User: The target is a DUF4177 domain-containing protein from Verrucomicrobiota.

Target sequence: MSKTYKVFIVEPEGIRVKGDDYSNILSKLLSDKLNDLSKEGWILSSIVPSMISDGCVVKLIVTIEKVIGD

Starting nanobody, numbered sequentially along the chain: QVQLQESGGGLVQAGGSLRLSCAASGTISRGLTMGWYRQAPGKEREFVATINSRGSTNYADSVKGRFTISRDNAKNTVYLQMNSLKPEDTAVYYCAVVLGGDPRDTINVAYWGQGTQVTVSS

Predicted structure:
């Protein structure tokens, strides 16, 4: 049984200010994308946040997988 | 959900120009990179151009110097000025919102428009 993997990046570019609701933006983008991908047989494998030195999440690195053939 | 509505497509002779527009609904798209992609008959959808929220642009090599992407953040609208059109530019053109990463890989697109046909006759 073999699997194939793809990686995509979620990286909103908006202005970073206190009080911005980046969590809701990231949540909606990721949900919409994963639901679309699931229609093509992709499933989520991992999500890794990429952070700057103060712990602020600046992007998500998302790995998806799909079973191929046998 | 983000809705993207393209306009400005049509029939034009080689060497001519067209300007495409894409109106985006929803506030989520204002902080994201937007772009144009195209799909010729029998081919995969390919990257044309992107513009980020700060105005920085990226172009496919095949369109550099002929196409210009721009955006009006107040109207939440992105434009593609296409000059010196060639028959090879014939395709359905799609407006897109890009998640991040390499725009040449369509896995990185979050939302697609409905598409507008551009036909360049020789």
């Amino acid at each position: 049984m073999s699997k194939t993997y793809k990686v995509f990046i979620v990286e909103p570019e908006g202005i970073r200010v206190k009080g911005d609701d980046y969590s809701n933006i990231l949540s909606k983008l990721l949900s919409d994308k994963l639901n679309d991908l699931s229609k093509e047989g992709w499933i989520l494998s991992s999500i890794v946040p990429s952070m700057i030195s103060d712990g602020c999440v600046v992007k998500l690195i998302v790995t998806i997988e799909k079973v191929i053939g046998d | 959900q983000v809705q993207l509505q393209e306009s400005g497509g049509g029939l034009v002779q080689a060497g001519g120009s067209l300007r495409l527009s894409c109106a985006a609904s929803g506030t989520i798209s204002r902080g994201l990179t937007m772009g144009w992609y195209r799909q010729a008959p029998g081919k995969e959808r390919e990257f044309v151009a992107t513009i980020n929220s700060r105005g920085s642009t990226n172009y496919a090599d095949s369109v550099k110097g002929r196409f210009t992407i721009s955006r009006d953040n107040a109207k939440n609208t992105v434009y593609l000025q296409m000059n010196s059109l060639k028959p090879e530019d014939t395709a359905v053109y799609y407006c897109a919102v890009v998640l991040g990463g390499d725009p040449r890989d369509t896995i990185n697109v979050a939302y697609w428009g409905q598409g507008t046909q551009v036909t360049v006759s020789s």

Reply: Every structure and binding outcome here is a prediction, and none has been measured.

User: What happens with Leu99 to Phe and Asn108 to Asp in the binder's CDR3?

Reply: This candidate is predicted to destabilize the complex. In the starting design, Leu99 nestles among the target's Phe8, Val10, Leu29 and Lys33, while Asn108 grazes Phe8 and Ile9. A rigid ring may fit that space poorly, or the new charge may be unwelcome, but no reliable binding arrangement emerges to tell which.

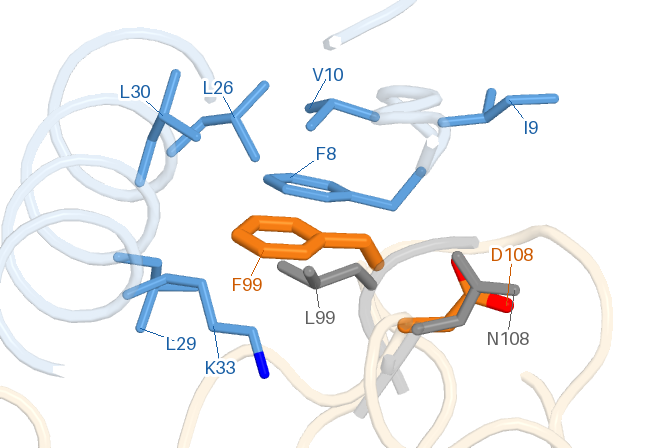
Leu99 to Phe and Asn108 to Asp near target Phe8, Val10 and Leu29, with old side chains gray, new ones orange and target residues blue. Throughout, dashed lines are the polar contacts of just the one model drawn; the discussion ignores those that don't recur across predictions.

User: What about Val98 to Trp with Ala110 to Gly?

Reply: The pair is predicted to stabilize the complex and becomes the best design so far. Neither Val98 nor Trp98 touches the target steadily, and Gly110 gives up a faint contact with target Leu29. The gains lie elsewhere: binder Ser53 hydrogen-bonds to target Glu13, and binder Ile107 reaches target Lys6. The CDR3 loop may settle differently, though neither change can be credited alone.

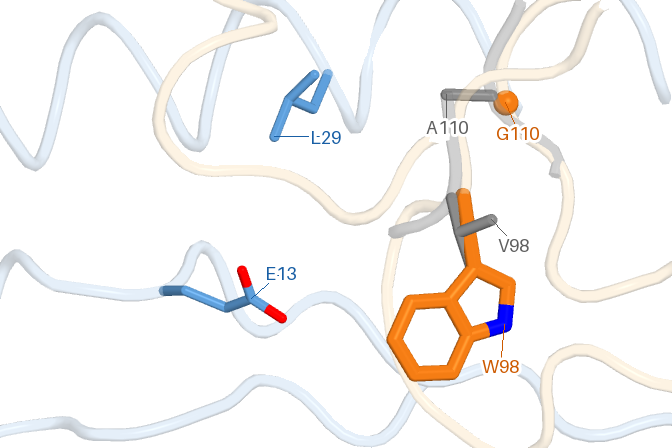
Val98 to Trp and Ala110 to Gly, with target Glu13 and Leu29.

User: Building on that, how do Leu32 to Glu and Tyr111 to Arg fare?

Reply: They are predicted to destabilize the complex. Leu32 in CDR1 rests against the target's Pro12 and Leu29, and Tyr111 in CDR3 lies on its Leu29 and hydrogen-bonds to Asp32. The new contacts are uncertain, but glutamate could be repelled by nearby target Glu13, and arginine lacks tyrosine's ring.

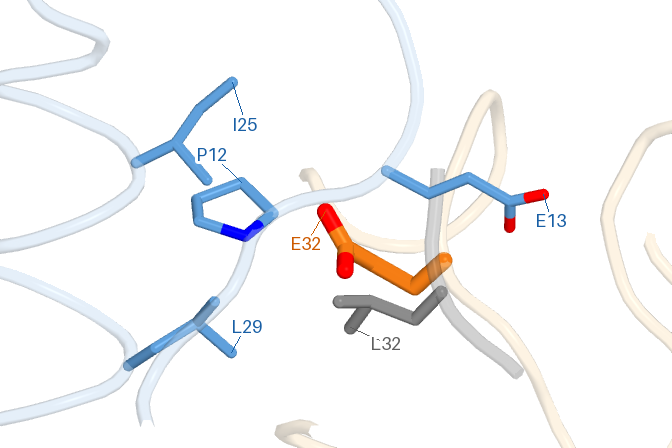
Leu32 to Glu beside target Pro12, Glu13 and Leu29.

User: And Leu99 to Asn with Val109 to Ile?

Reply: A less stable complex is predicted, with no dependable placement of the binder. Asparagine would put a polar amide into Leu99's largely greasy surroundings, a plausible cost. Val109 bonds to target Lys33 through its backbone, which isoleucine could in principle also do.

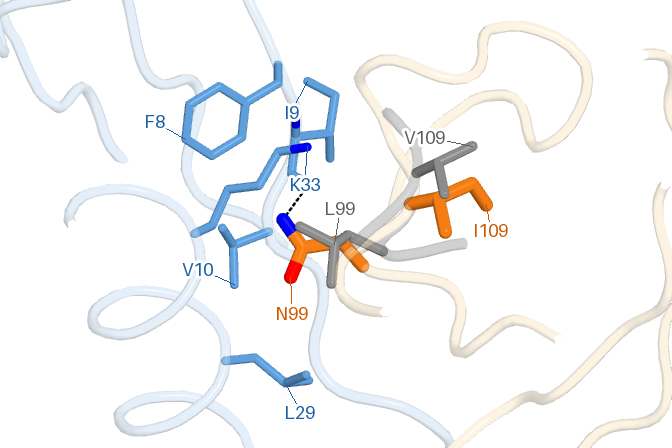
Leu99 to Asn and Val109 to Ile, with target Phe8, Val10, Leu29 and Lys33.

User: Suppose Gly110 goes to Arg and Tyr111 to Leu.

Reply: That is predicted to destabilize the complex. Gly110 only brushes target Asp36, and although arginine might pair with that acid, the candidate's position is too uncertain to show it. Leucine keeps Tyr111's hydrophobic character but cannot supply its hydroxyl to target Asp32.

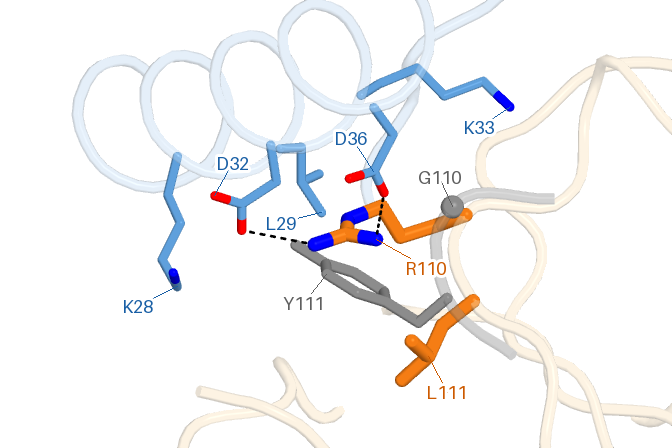
Gly110 to Arg and Tyr111 to Leu near target Leu29, Asp32 and Asp36.

User: What do Ile107 to Leu and Asn108 to Leu do?

Reply: They are predicted to destabilize the complex greatly. In the best design so far, Ile107 lies against Lys6 and Phe8 on a target strand, and Asn108 hydrogen-bonds to the backbone of target Ile9. Leucine's side chain cannot make that bond, and its different branching may matter at 107. The new interface remains unresolved.

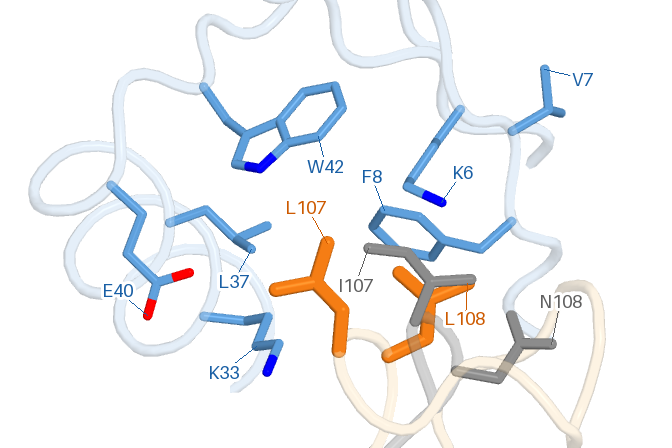
Ile107 to Leu and Asn108 to Leu, with target Lys6, Phe8 and Lys33.

User: How about Gly100 to Ala and Ile107 to Val?

Reply: A large destabilization is predicted, leaving no trustworthy arrangement. Gly100 pairs backbone to backbone with target Ile9, where even an added methyl could crowd or restrict the loop. Valine also shortens the side chain that reaches target Lys6 and Phe8.

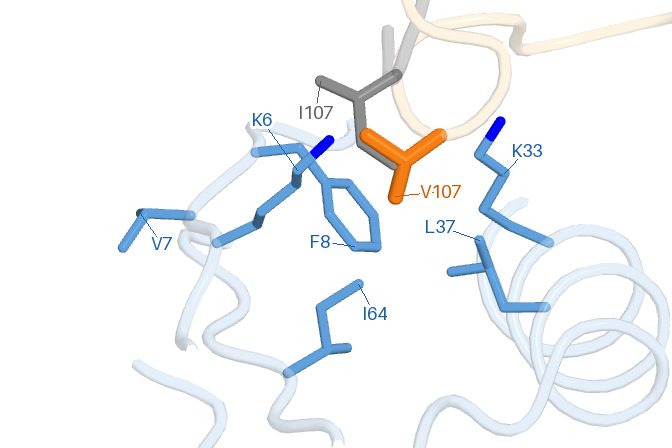
Ile107 to Val beside target Lys6, Phe8 and Lys33.

User: Next, Ile28 to Arg with Gly110 to Asp?

Reply: This candidate is predicted to destabilize the complex severely. Ile28 in CDR1 covers Ile25, Lys28 and Leu29 on the target's helix. Arginine would bring positive charge near that lysine, and Asp110 negative charge near target Asp36. Both repulsions are conjecture, since the binder finds no clear position.

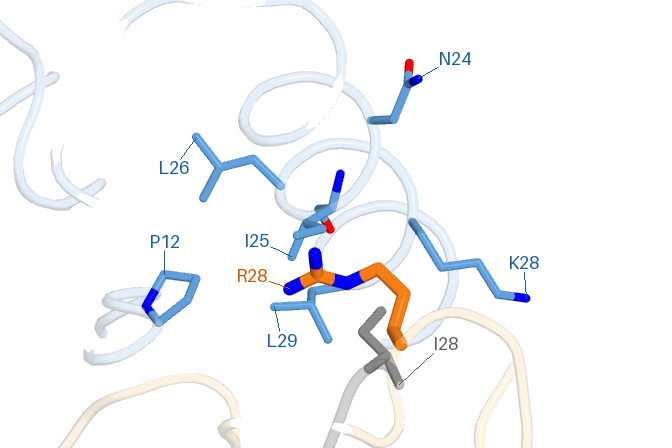
Ile28 to Arg laid onto the earlier design's pose, near target Ile25, Lys28 and Leu29.

User: And Ile28 to Thr with Asn108 to Val?

Reply: These are predicted to destabilize the complex. Threonine offers the target's helix less hydrophobic surface, and valine lacks the amide that bonds to target Ile9. Without a credible model of the new contacts, either could be responsible.

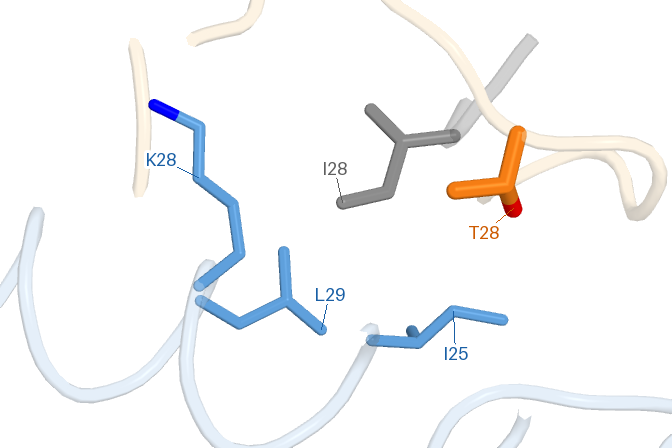
Ile28 to Thr laid onto the earlier design's pose, with target Ile25, Lys28 and Leu29.

User: What comes of Leu99 to Gly with Ile107 to Val?

Reply: The predicted complex is far less stable, and its geometry is unclear. Glycine removes the whole side chain lying between the target's strand and helix, while valine trims the neighboring contact. Both reach target Phe8 beforehand, so that patch probably loses cover.

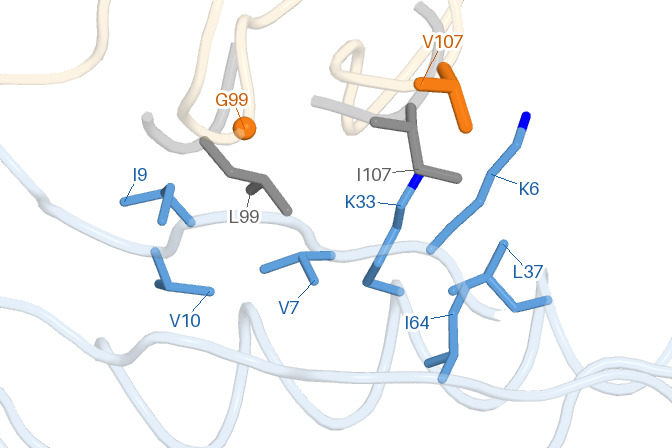
Leu99 to Gly and Ile107 to Val laid onto the earlier design's pose, near target Lys6, Val10 and Lys33.

User: Thr106 to Trp and Tyr111 to Asn?

Reply: Together they are predicted to destabilize the complex. Thr106 only skims target Lys33, and where tryptophan would sit is unresolved. Asparagine can hydrogen-bond, but is probably too short to replace tyrosine against target Leu29 and Asp32.

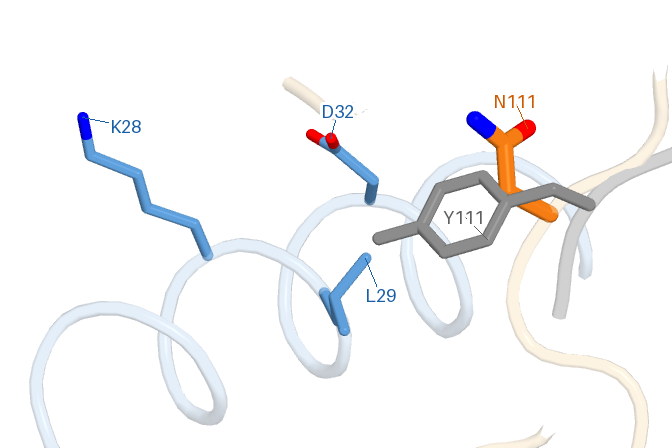
Tyr111 to Asn beside target Lys28, Leu29 and Asp32.

User: What about Ile28 to Glu and Thr33 to Glu, both in CDR1?

Reply: Predicted stability is essentially unchanged, so the best design so far stays. Glu28 still touches target Leu29, but loses Ile25 and Lys28 and sits near the like-charged Asp32. Glu33 drops threonine's hydrogen bond to target Glu13. The contacts do not explain this tolerance, which cautions against blaming position 28 for the earlier losses.

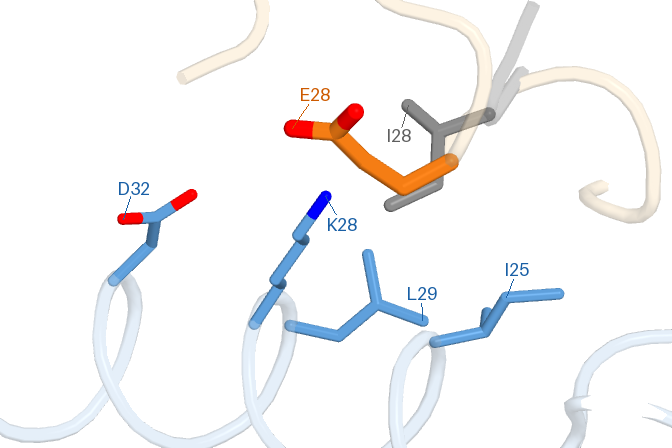
Ile28 to Glu, with target Ile25, Lys28, Leu29 and Asp32.

User: And Gly31 to Trp with Gly101 to Ala?

Reply: Destabilization is predicted. Trp31 reaches target Ile25 but forfeits glycine's backbone bond with Glu13. Ala101 presses more closely on target Ile9, while binder Asn108 loses its bond to that residue. The added nonpolar contact apparently does not repay the lost hydrogen bonds.

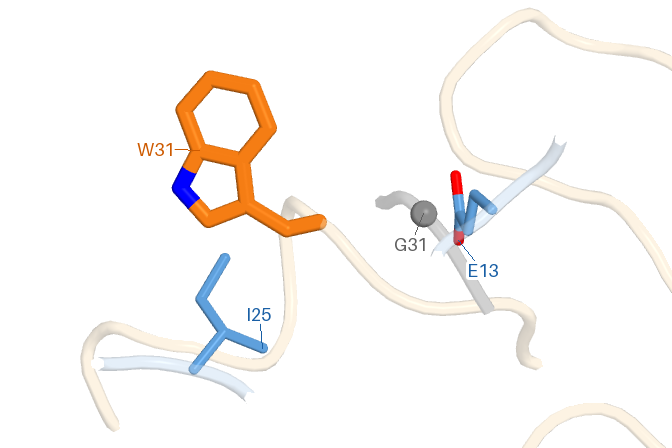
Gly31 to Trp near target Glu13 and Ile25.

User: How does Ser53 to Asn with Leu99 to Asn turn out?

Reply: It is predicted to destabilize the complex sharply, with no settled arrangement. Ser53 in CDR2 holds target Glu13 through both backbone and side chain, a geometry that the longer asparagine may upset. Asn99 again puts a polar group among hydrophobic target residues.

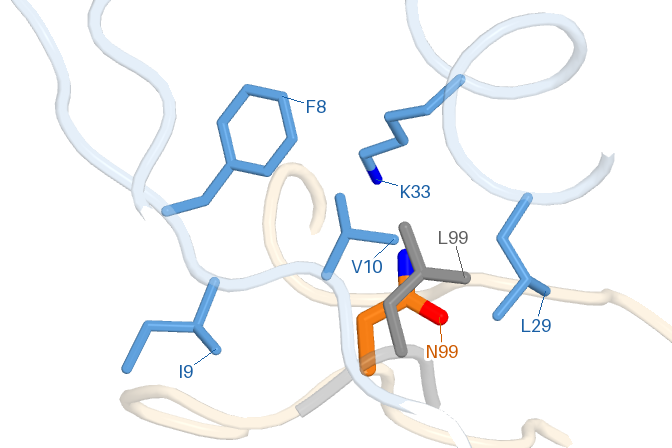
Leu99 to Asn, with target Phe8, Val10, Leu29 and Lys33.

User: What about Leu32 to Arg and Asn58 to Asp?

Reply: This candidate is predicted to stabilize the complex greatly, and it becomes the best design so far. Arg32 gives up leucine's contact with target Pro12 but keeps Leu29, bonds to the backbone of Glu11 and forms a salt bridge with Glu13. Binder Trp98 now lies against both glutamates, and Thr33 adds a backbone bond to Glu13, while Gly31 and Ser53 lose theirs. Position 58 has no steady contact before or after, so a positive charge at this acidic loop is the likelier cause, though it is not tested alone.

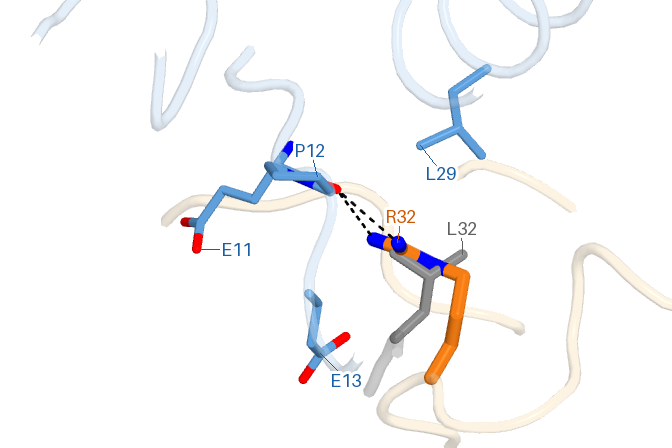
Leu32 to Arg beside target Glu11, Pro12, Glu13 and Leu29.

User: From there, what do Thr33 to Asn and Trp98 to Asn do?

Reply: They are predicted to destabilize the complex heavily. Neither asparagine holds the target steadily, so Thr33's bonds to target Glu13 and Trp98's cover over Glu11 and Glu13 disappear. The binder's Arg32 salt bridge and Gly100 backbone bond go too, as does Ile28's contact with target Lys28, suggesting that these contacts support one another.

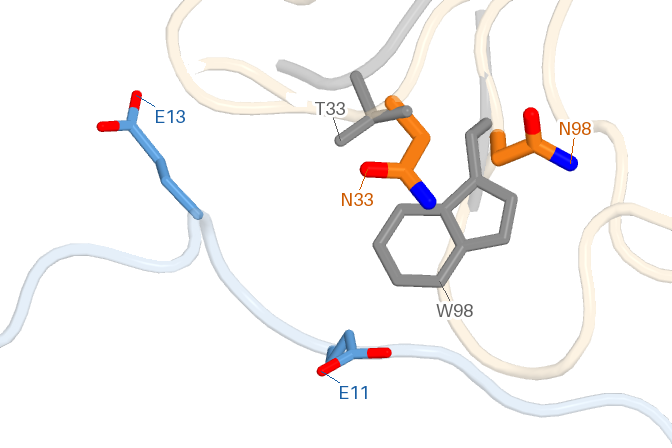
Thr33 to Asn and Trp98 to Asn, with target Glu11 and Glu13.

User: And Arg30 to Pro with Val109 to Trp?

Reply: The pair is predicted to stabilize the complex and is carried forward. Position 30 has no steady contact either way, and Trp109 keeps valine's backbone bond to target Lys33. Binder Ser53 regains its hold on target Glu13, while Arg32 leaves target Leu29 and Leu99 leaves both Phe8 and Leu29. The benefit looks indirect, perhaps through loop shape.

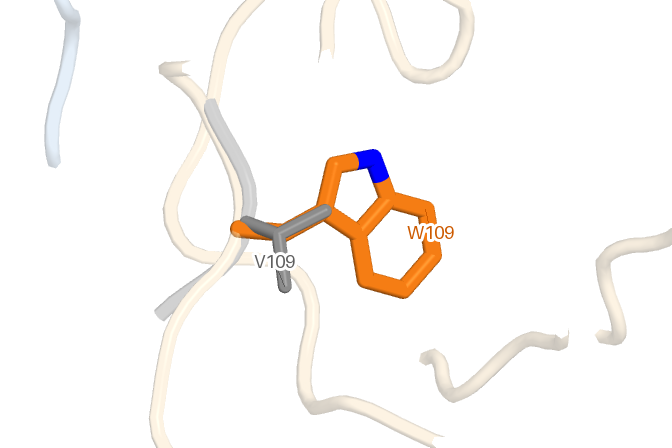
Val109 to Trp, with no target residue close enough to be drawn.

User: Which design is best overall?

Reply: That last candidate, which is predicted with confidence to form a far more stable complex than the start. It carries Arg30 to Pro, Leu32 to Arg, Asn58 to Asp, Val98 to Trp, Val109 to Trp and Ala110 to Gly.

Final sequence: QVQLQESGGGLVQAGGSLRLSCAASGTISPGRTMGWYRQAPGKEREFVATINSRGSTDYADSVKGRFTISRDNAKNTVYLQMNSLKPEDTAVYYCAVWLGGDPRDTINWGYWGQGTQVTVSS

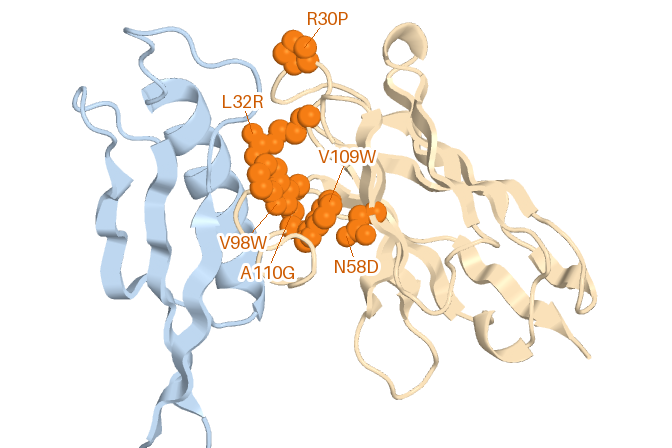
The whole final complex, with the target pale blue, the binder pale orange and side chains that differ from the start as orange spheres.

User: What does this target want from a binder?

Reply: At the target's acidic Glu11 to Glu13 loop, the predictions favor binder Arg32, small hydroxyl side chains at 33 and 53, and a broad ring at 98. Arginine's lasting contact is its bond to the Glu11 backbone, as the salt bridge is not steady in the final model.

Along the target's strand, they favor Gly100 and Gly101 for close backbone bonding, Asn108's amide at Ile9, and Ile107 against Lys6 and Phe8. On the helix, they favor Leu99 against Lys33, backbone bonds to that lysine from 107 and 109, and Tyr111 at Leu29 and Asp32. Binder Ile28 covers the helix too, but seems more replaceable.

Because the changes come in pairs, individual effects remain inferences. Still, the predictions disfavor replacing Leu99, Ile107, Asn108 or Tyr111, placing an acid at 32, and adding bulk at the expense of hydrogen bonds to the target's backbone.